# Mutating a minibinder against a YkoF-domain protein from Petrotoga

The target is the thiamin/hydroxymethyl pyrimidine-binding YkoF putative domain-containing protein from Petrotoga.

Target sequence: MLDGTNNETKKVCDFSCSMALYPLGTDDYVRIISDAIIKLRELKNIEITVGKMNTVVKGSKEDIFKAMNLITDEAQKRGSFALNITISNVCGLT

Starting minibinder sequence: ESLFERFQKLMNQLHEAAKNGDRARVEALLAEVEEETDEDDEEERMMVENMRRTMRRLVRLYLN

The predicted pose of the binder on its target:
Amino acid sequence: MLDGTNNETKKVCDFSCSMALYPLGTDDYVRIISDAIIKLRELKNIEITVGKMNTVVKGSKEDIFKAMNLITDEAQKRGSFALNITISNVCGLT
Amino acid sequence: ESLFERFQKLMNQLHEAAKNGDRARVEALLAEVEEETDEDDEEERMMVENMRRTMRRLVRLYLN
């Protein structure tokens, strides 16, 4: 079993997830997005890349879904929102 | 005013118009969304494309 094929217990990245959050009905959207990103960075075992309008998260399936739950929970507390998500099992895609 | 701020404000206005059932204002805002923009680079162009797509999808959710 080569190193790459026998790493089920040490998987670093199975999935990538691109997220774009658009708070609706508020002038406070910059703060809402910034606060959500701050909380996202507190999650463990994920790699985060913040772009102009999207944030890419890489990690296990479990951790990617935790990130999506966190973002939607935080956005819902603030009001209406739209969230664009792209999920792929090809790590390295953006 | 950045392109992000401009389009985010358009999304907020679209959201309110759609909530109120103001069909004429939704149509006017959608036309404004499609107006030509002067993006500085590829990433900004992709951002604008994403925001436009999001606004079109929101209209489908609210008015259909």

Every structure here is predicted, and every effect on binding is a computed judgment of that structure's interface, not a measurement.

## The target's loop and the strands beside it

What does N12A+L58F do to the starting binder, our first reference? The mutant ranks worse. In the reference, N12 on the binder's helix 1 hydrogen-bonds to the backbone of target loop residues G25 and T26, while L58 on helix 3 rests against the target's L24 and A82. Alanine cannot make those side-chain bonds, and phenylalanine needs more room than leucine. The mutant cannot be placed reliably on the target, and either mutation could be responsible.

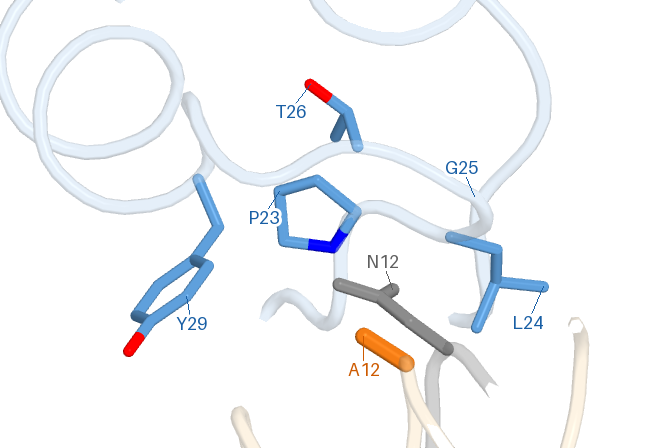
N12A near target residues P23, L24, G25, T26 and Y29, with the old side chain in gray, the new one in orange and the target's residues in blue. Dashes in these pictures mark polar contacts in a single prediction; the text counts only contacts that most of the models share.

How about M51I, on helix 3? The modelled interaction gets weaker. The binder's M51 lies against the ring of Y22, on a target strand, and with isoleucine no dependable binding arrangement emerges. Both side chains are hydrophobic, so shape may be the issue: methionine is long and flexible, whereas isoleucine branches next to the backbone.

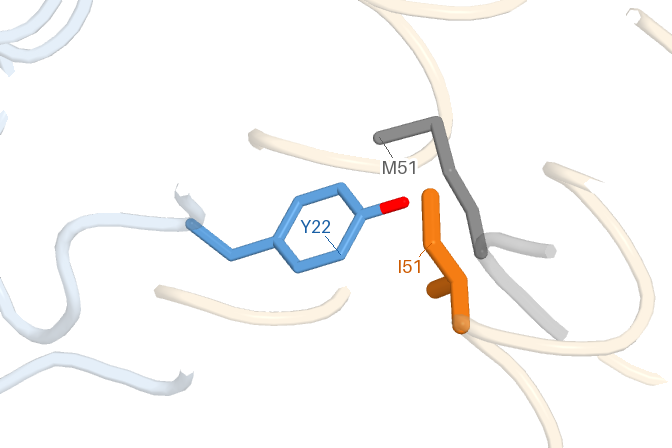
M51I beside the target's Y22.

What follows from the charge reversal E44K? It is predicted to destabilize the complex. E44, on the binder's helix 3, only grazes the target's K52, yet the mutant's position becomes uncertain. Charges act without close contact, so a lysine here plausibly turns attraction to K52 into repulsion.

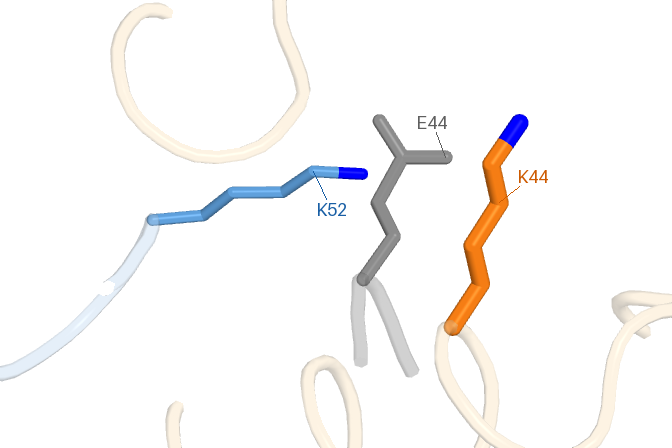
E44K with the target's K52.

And R53N, further along the same helix? The ranking hardly moves, and the starting design remains the reference. The binder's arginine just brushes the target's N84, and the shorter asparagine keeps no consistent contact with the target. That passing touch apparently contributes little.

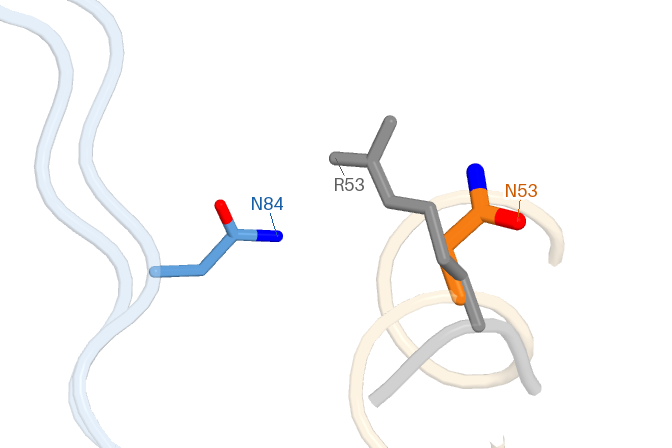
R53N and target residue N84.

What happens with N12D, which trades an amide for an acid of similar size? This mutant scores below the reference. The binder's hydrogen bonds to the backbone of target G25 and T26 cannot be followed, because the new complex is too uncertain. Asparagine can both donate and accept hydrogen bonds, while charged aspartate only accepts, which would make it a poor partner for backbone carbonyls.

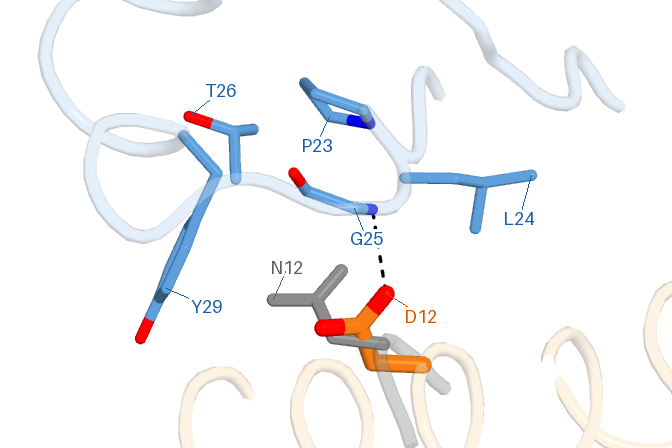
N12D among target residues P23, L24, G25, T26 and Y29.

Where does H15Y+N50S land? The modelled interface improves, and this mutant becomes the reference. On helix 1, H15 touches only the target's L24. Tyrosine keeps that contact, extends to G25 and S80, and hydrogen-bonds to S80. On helix 3, position 50 skims the target's Y22 and N84 as either asparagine or serine. The longer, hydroxyl-tipped ring is a tempting explanation, but neither mutation is tested alone, so the credit belongs to the pair.

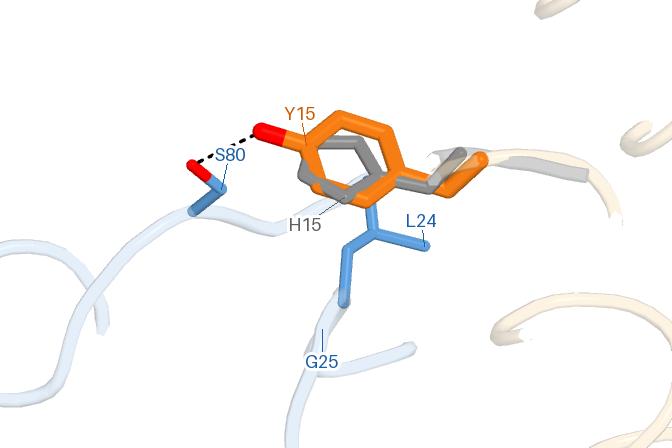
H15Y with target residues L24, G25 and S80.

With that pair carried forward, what does D41L+L58Y do? It ranks far worse. D41, in a binder loop, forms a salt bridge with the target's K52, which leucine cannot do. Tyrosine at binder position 58 brings a larger, partly polar ring to where leucine meets target L24 and A82. Both are possible costs, but there is no trustworthy model of the complex to help separate them.

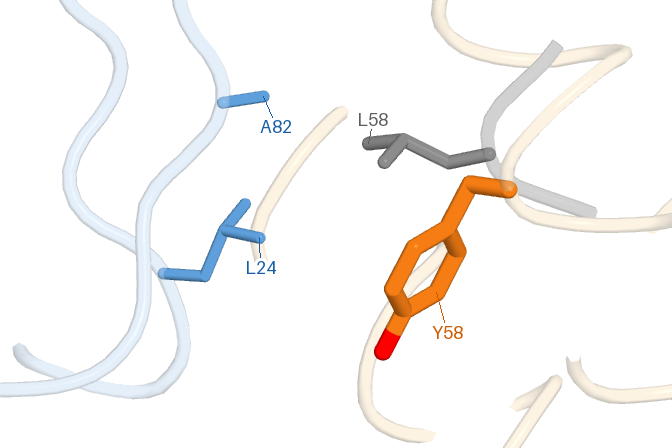
L58Y next to the target's L24 and A82.

## Helix 1 and the target from Y22 to Y29

How does M11L compare with the reference? The modelled interaction weakens. The binder's M11 nestles against target Y22 and L24, and leucine touches the same residues, so the contacts do not explain the result. Perhaps the branched side chain fits that surface less closely.

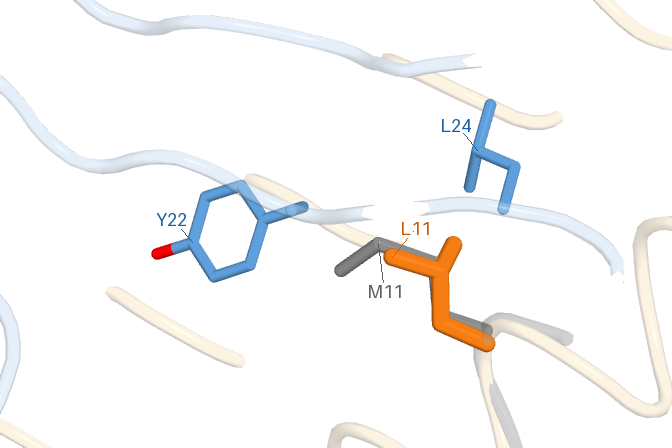
M11L against target residues Y22 and L24.

What about N12A on its own? It is predicted to destabilize the complex greatly. Alanine removes the binder amide that bonds to the backbone of target G25 and T26, and no convincing docked position is found. With no second mutation involved, we can infer that this side chain is an important anchor on the loop.

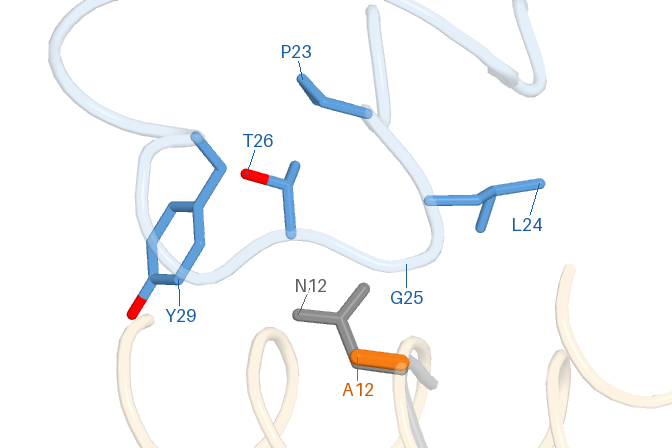
N12A laid onto the earlier design's pose, with target residues P23, L24, G25, T26 and Y29.

What is the effect of E5R, near the start of helix 1? The mutant scores below the reference. Glutamate and arginine alike make only glancing contact with the target's Y29, which leaves the drop unexplained. One possibility lies within the binder, since negative charge generally suits the amino end of a helix better than positive charge.

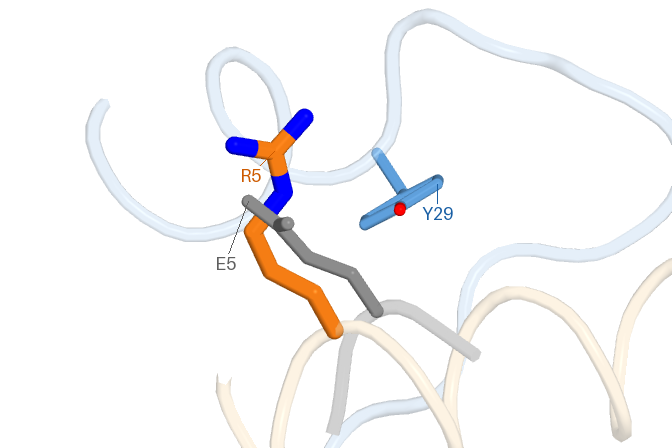
E5R near the target's Y29.

What does Q8M bring, one turn along the helix? The modelled interaction gets much stronger, and the mutant takes over as the reference. The binder's Q8 hydrogen-bonds to the backbone of target P23 and leans on Y29. Methionine gives up that bond and fits against Y22, P23 and Y29, whose rings suit a flexible nonpolar chain. Meanwhile the binder's N12 picks up a hydrogen bond to the P23 backbone and a contact with L24. The gain probably reflects better hydrophobic packing, achieved while P23 still has a polar partner.

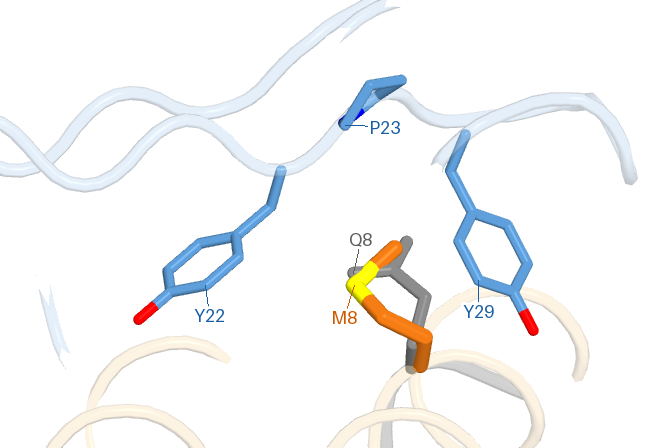
Q8M with target residues Y22, P23 and Y29.

## Both helices around the target's Y22, and the K52 loop

Now that M8 is in place, how does N12Q+M51P fare? The modelled interface deteriorates sharply. In the reference, binder N12 bonds to the backbone of target P23, G25 and T26 and touches L24, while binder M51 meets Y22. The mutant lengthens the amide and puts a proline inside helix 3. Its placement is too doubtful to interpret, and this pair alone cannot tell us which change matters.

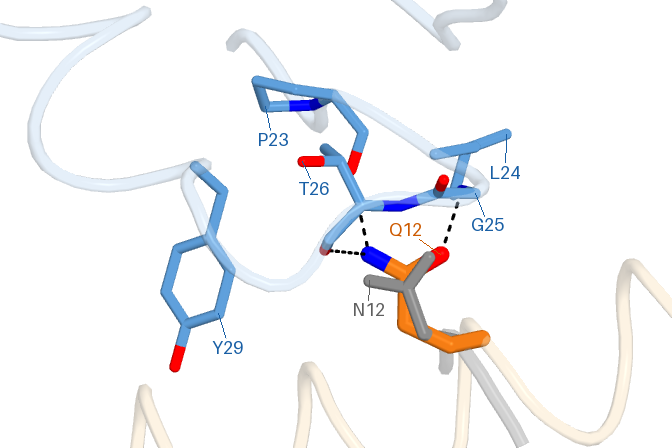
N12Q, from the double mutant, with target residues P23, L24, G25, T26 and Y29.

What does M51P do by itself? It ranks far worse than the reference. Proline still touches target Y22 and adds M53, while binder F4 also reaches M53 and binder S50 bonds to Y22. But the binder loses the bond from N12 to the T26 backbone, the salt bridge from D41 to K52, and the bond from E43 to the K52 backbone. Proline lacks the backbone NH that a helix relies on, so it may distort helix 3 and shift distant polar contacts out of register.

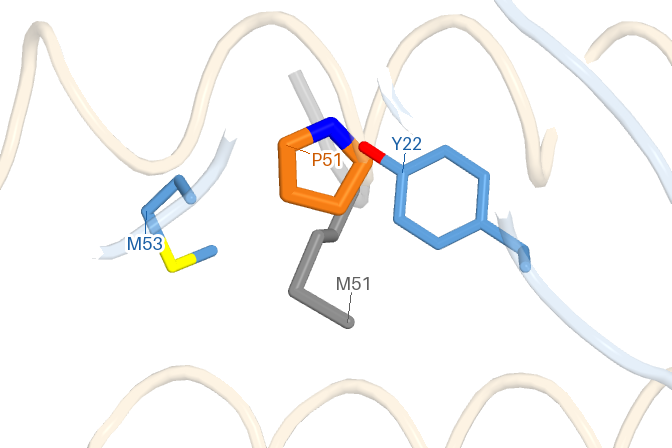
M51P beside the target's Y22 and M53.

And the other half of the pair, N12Q? It scores about level with the reference, which keeps N12. Glutamine makes the same hydrogen bonds to the backbone of target P23, G25 and T26, and the same contact with L24. The site seems to accept extra length provided the neutral amide survives. This points to proline as the main cause of the double mutant's decline.

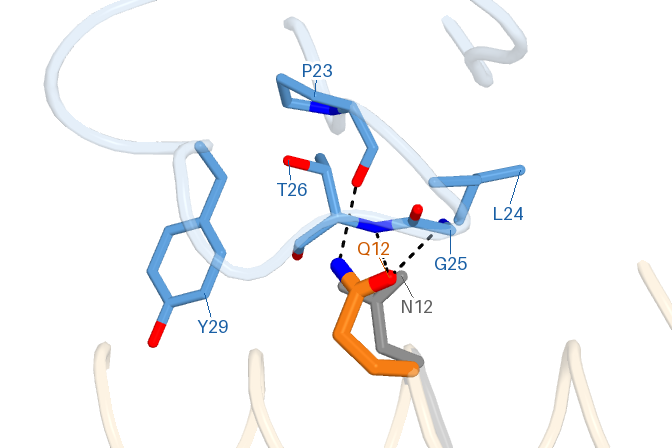
The single mutation N12Q with target residues P23, L24, G25, T26 and Y29.

What comes of T54F, on helix 3? The modelled interaction becomes much weaker. The binder's threonine sits against target Y22 and hydrogen-bonds to N84. Phenylalanine touches Y22, A82 and N84 but has no hydroxyl for that bond. Elsewhere, binder F4 and M51 gain contact with target M53, while D41 and E43 lose their hold on target K52. The bulky ring may be forcing the binder to sit differently.

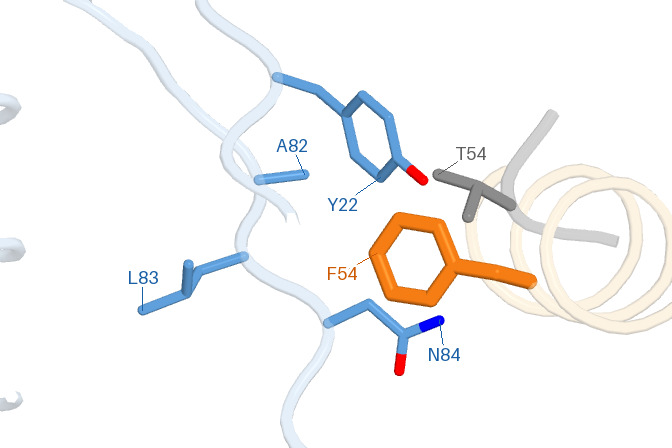
T54F among target residues Y22, A82, L83 and N84.

What if M47A+M51F shrinks one helix 3 side chain and enlarges another? The mutant scores far below the reference. Binder M47 covers target K52 and M53, whereas alanine reaches only M53. Phenylalanine at 51 keeps target Y22 and adds M53. Binder F4 also gains M53, and E44 forms a salt bridge with K52. Against that, binder N12 loses its P23 backbone bond and its L24 contact, and E43 loses its K52 backbone bond. The new contacts apparently do not make up for the old, though neither mutation can be singled out.

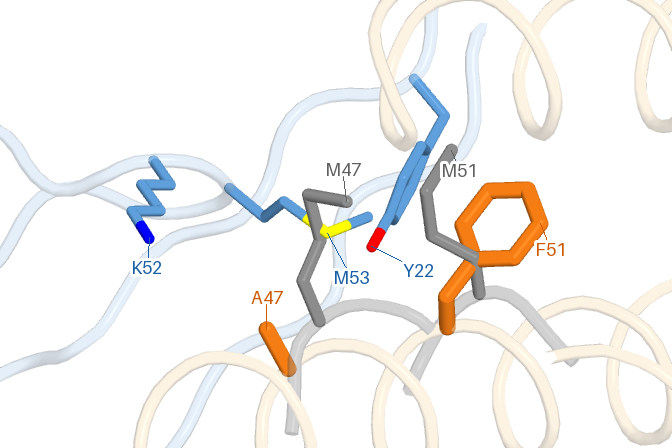
M47A+M51F with the target's Y22, K52 and M53.

Back on helix 1, how does N12F rank? Far worse than the reference. Phenylalanine lies against target G25 and T26, but the amide's bonds to the P23, G25 and T26 backbone are gone, as is its contact with L24. Binder M8 also loses target P23, and binder M46 loses target M53. Taken with the alanine, aspartate and glutamine mutants, this suggests that the loop calls for a neutral hydrogen-bonding group, which bulk cannot replace.

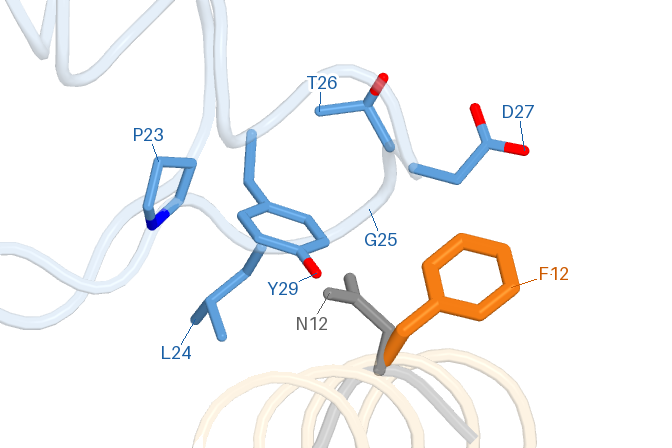
N12F with target residues P23, L24, G25, T26, D27 and Y29.

What does D41K do in the binder's loop? A large destabilization of the complex is predicted. The aspartate's salt bridge to target K52 disappears, and the lysine finds no lasting partner on the target. Binder E43 stops resting on K52, and binder N12 loses its bonds to the P23 and T26 backbone. Replacing an attraction with like charges plausibly loosens this edge and disturbs the rest of the interface.

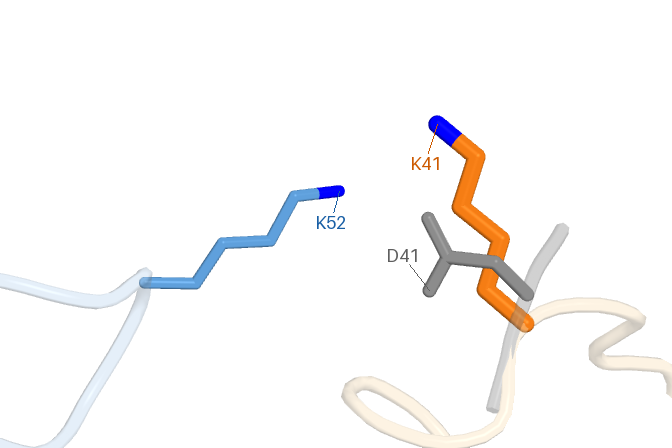
D41K and the target's K52.

## The whole interface

The best design is Q8M+H15Y+N50S, which ranks far better than the start and has a confidently predicted interface.

Its sequence: ESLFERFMKLMNQLYEAAKNGDRARVEALLAEVEEETDEDDEEERMMVESMRRTMRRLVRLYLN

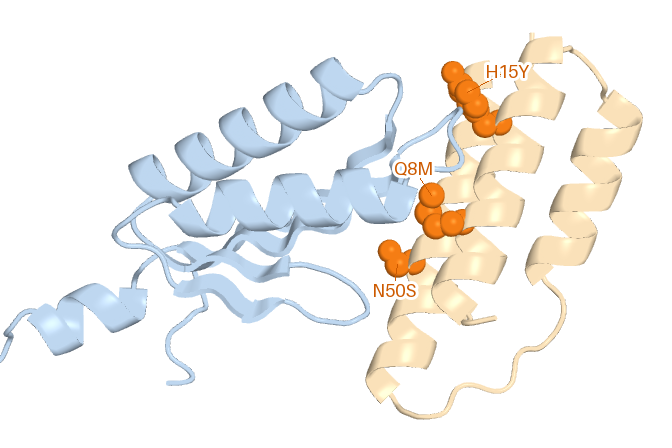
The whole final complex, with the target in pale blue, the binder in pale orange and the side chains changed by Q8M+H15Y+N50S as orange spheres.

So what does this target want from a binder? On helix 1, the predictions favor nonpolar packing around a polar anchor. Methionines at 8 and 11 together cover the target's Y22, P23, L24 and Y29, while F4, which is never varied, meets Y29 and I33. Position 12 does best with a neutral amide, asparagine or glutamine, bonded to the backbone of target P23, G25 and T26. Binder Y15, which bonds to target S80, is favored together with binder S50, which bonds to target N84 in the final model.

On helix 3, the predictions favor keeping methionine at 51 against target Y22 and the small, hydroxyl-bearing threonine at 54 for N84. They also support M47 against target K52 and M53 and L58 against L24 and A82, although those positions change only in double mutants. Around the target's K52 they favor an acidic binder surface, with D41 forming the salt bridge, E43 holding the backbone and E44 nearby.

The predictions disfavor lysine at binder positions 41 and 44, loss of the amide at 12, isoleucine or proline at 51, leucine at 11, arginine at 5 and a bulky ring at 54. They also suggest judging each mutation across the whole interface, since several mutants gain a contact locally, lose polar contacts farther away, and rank far worse.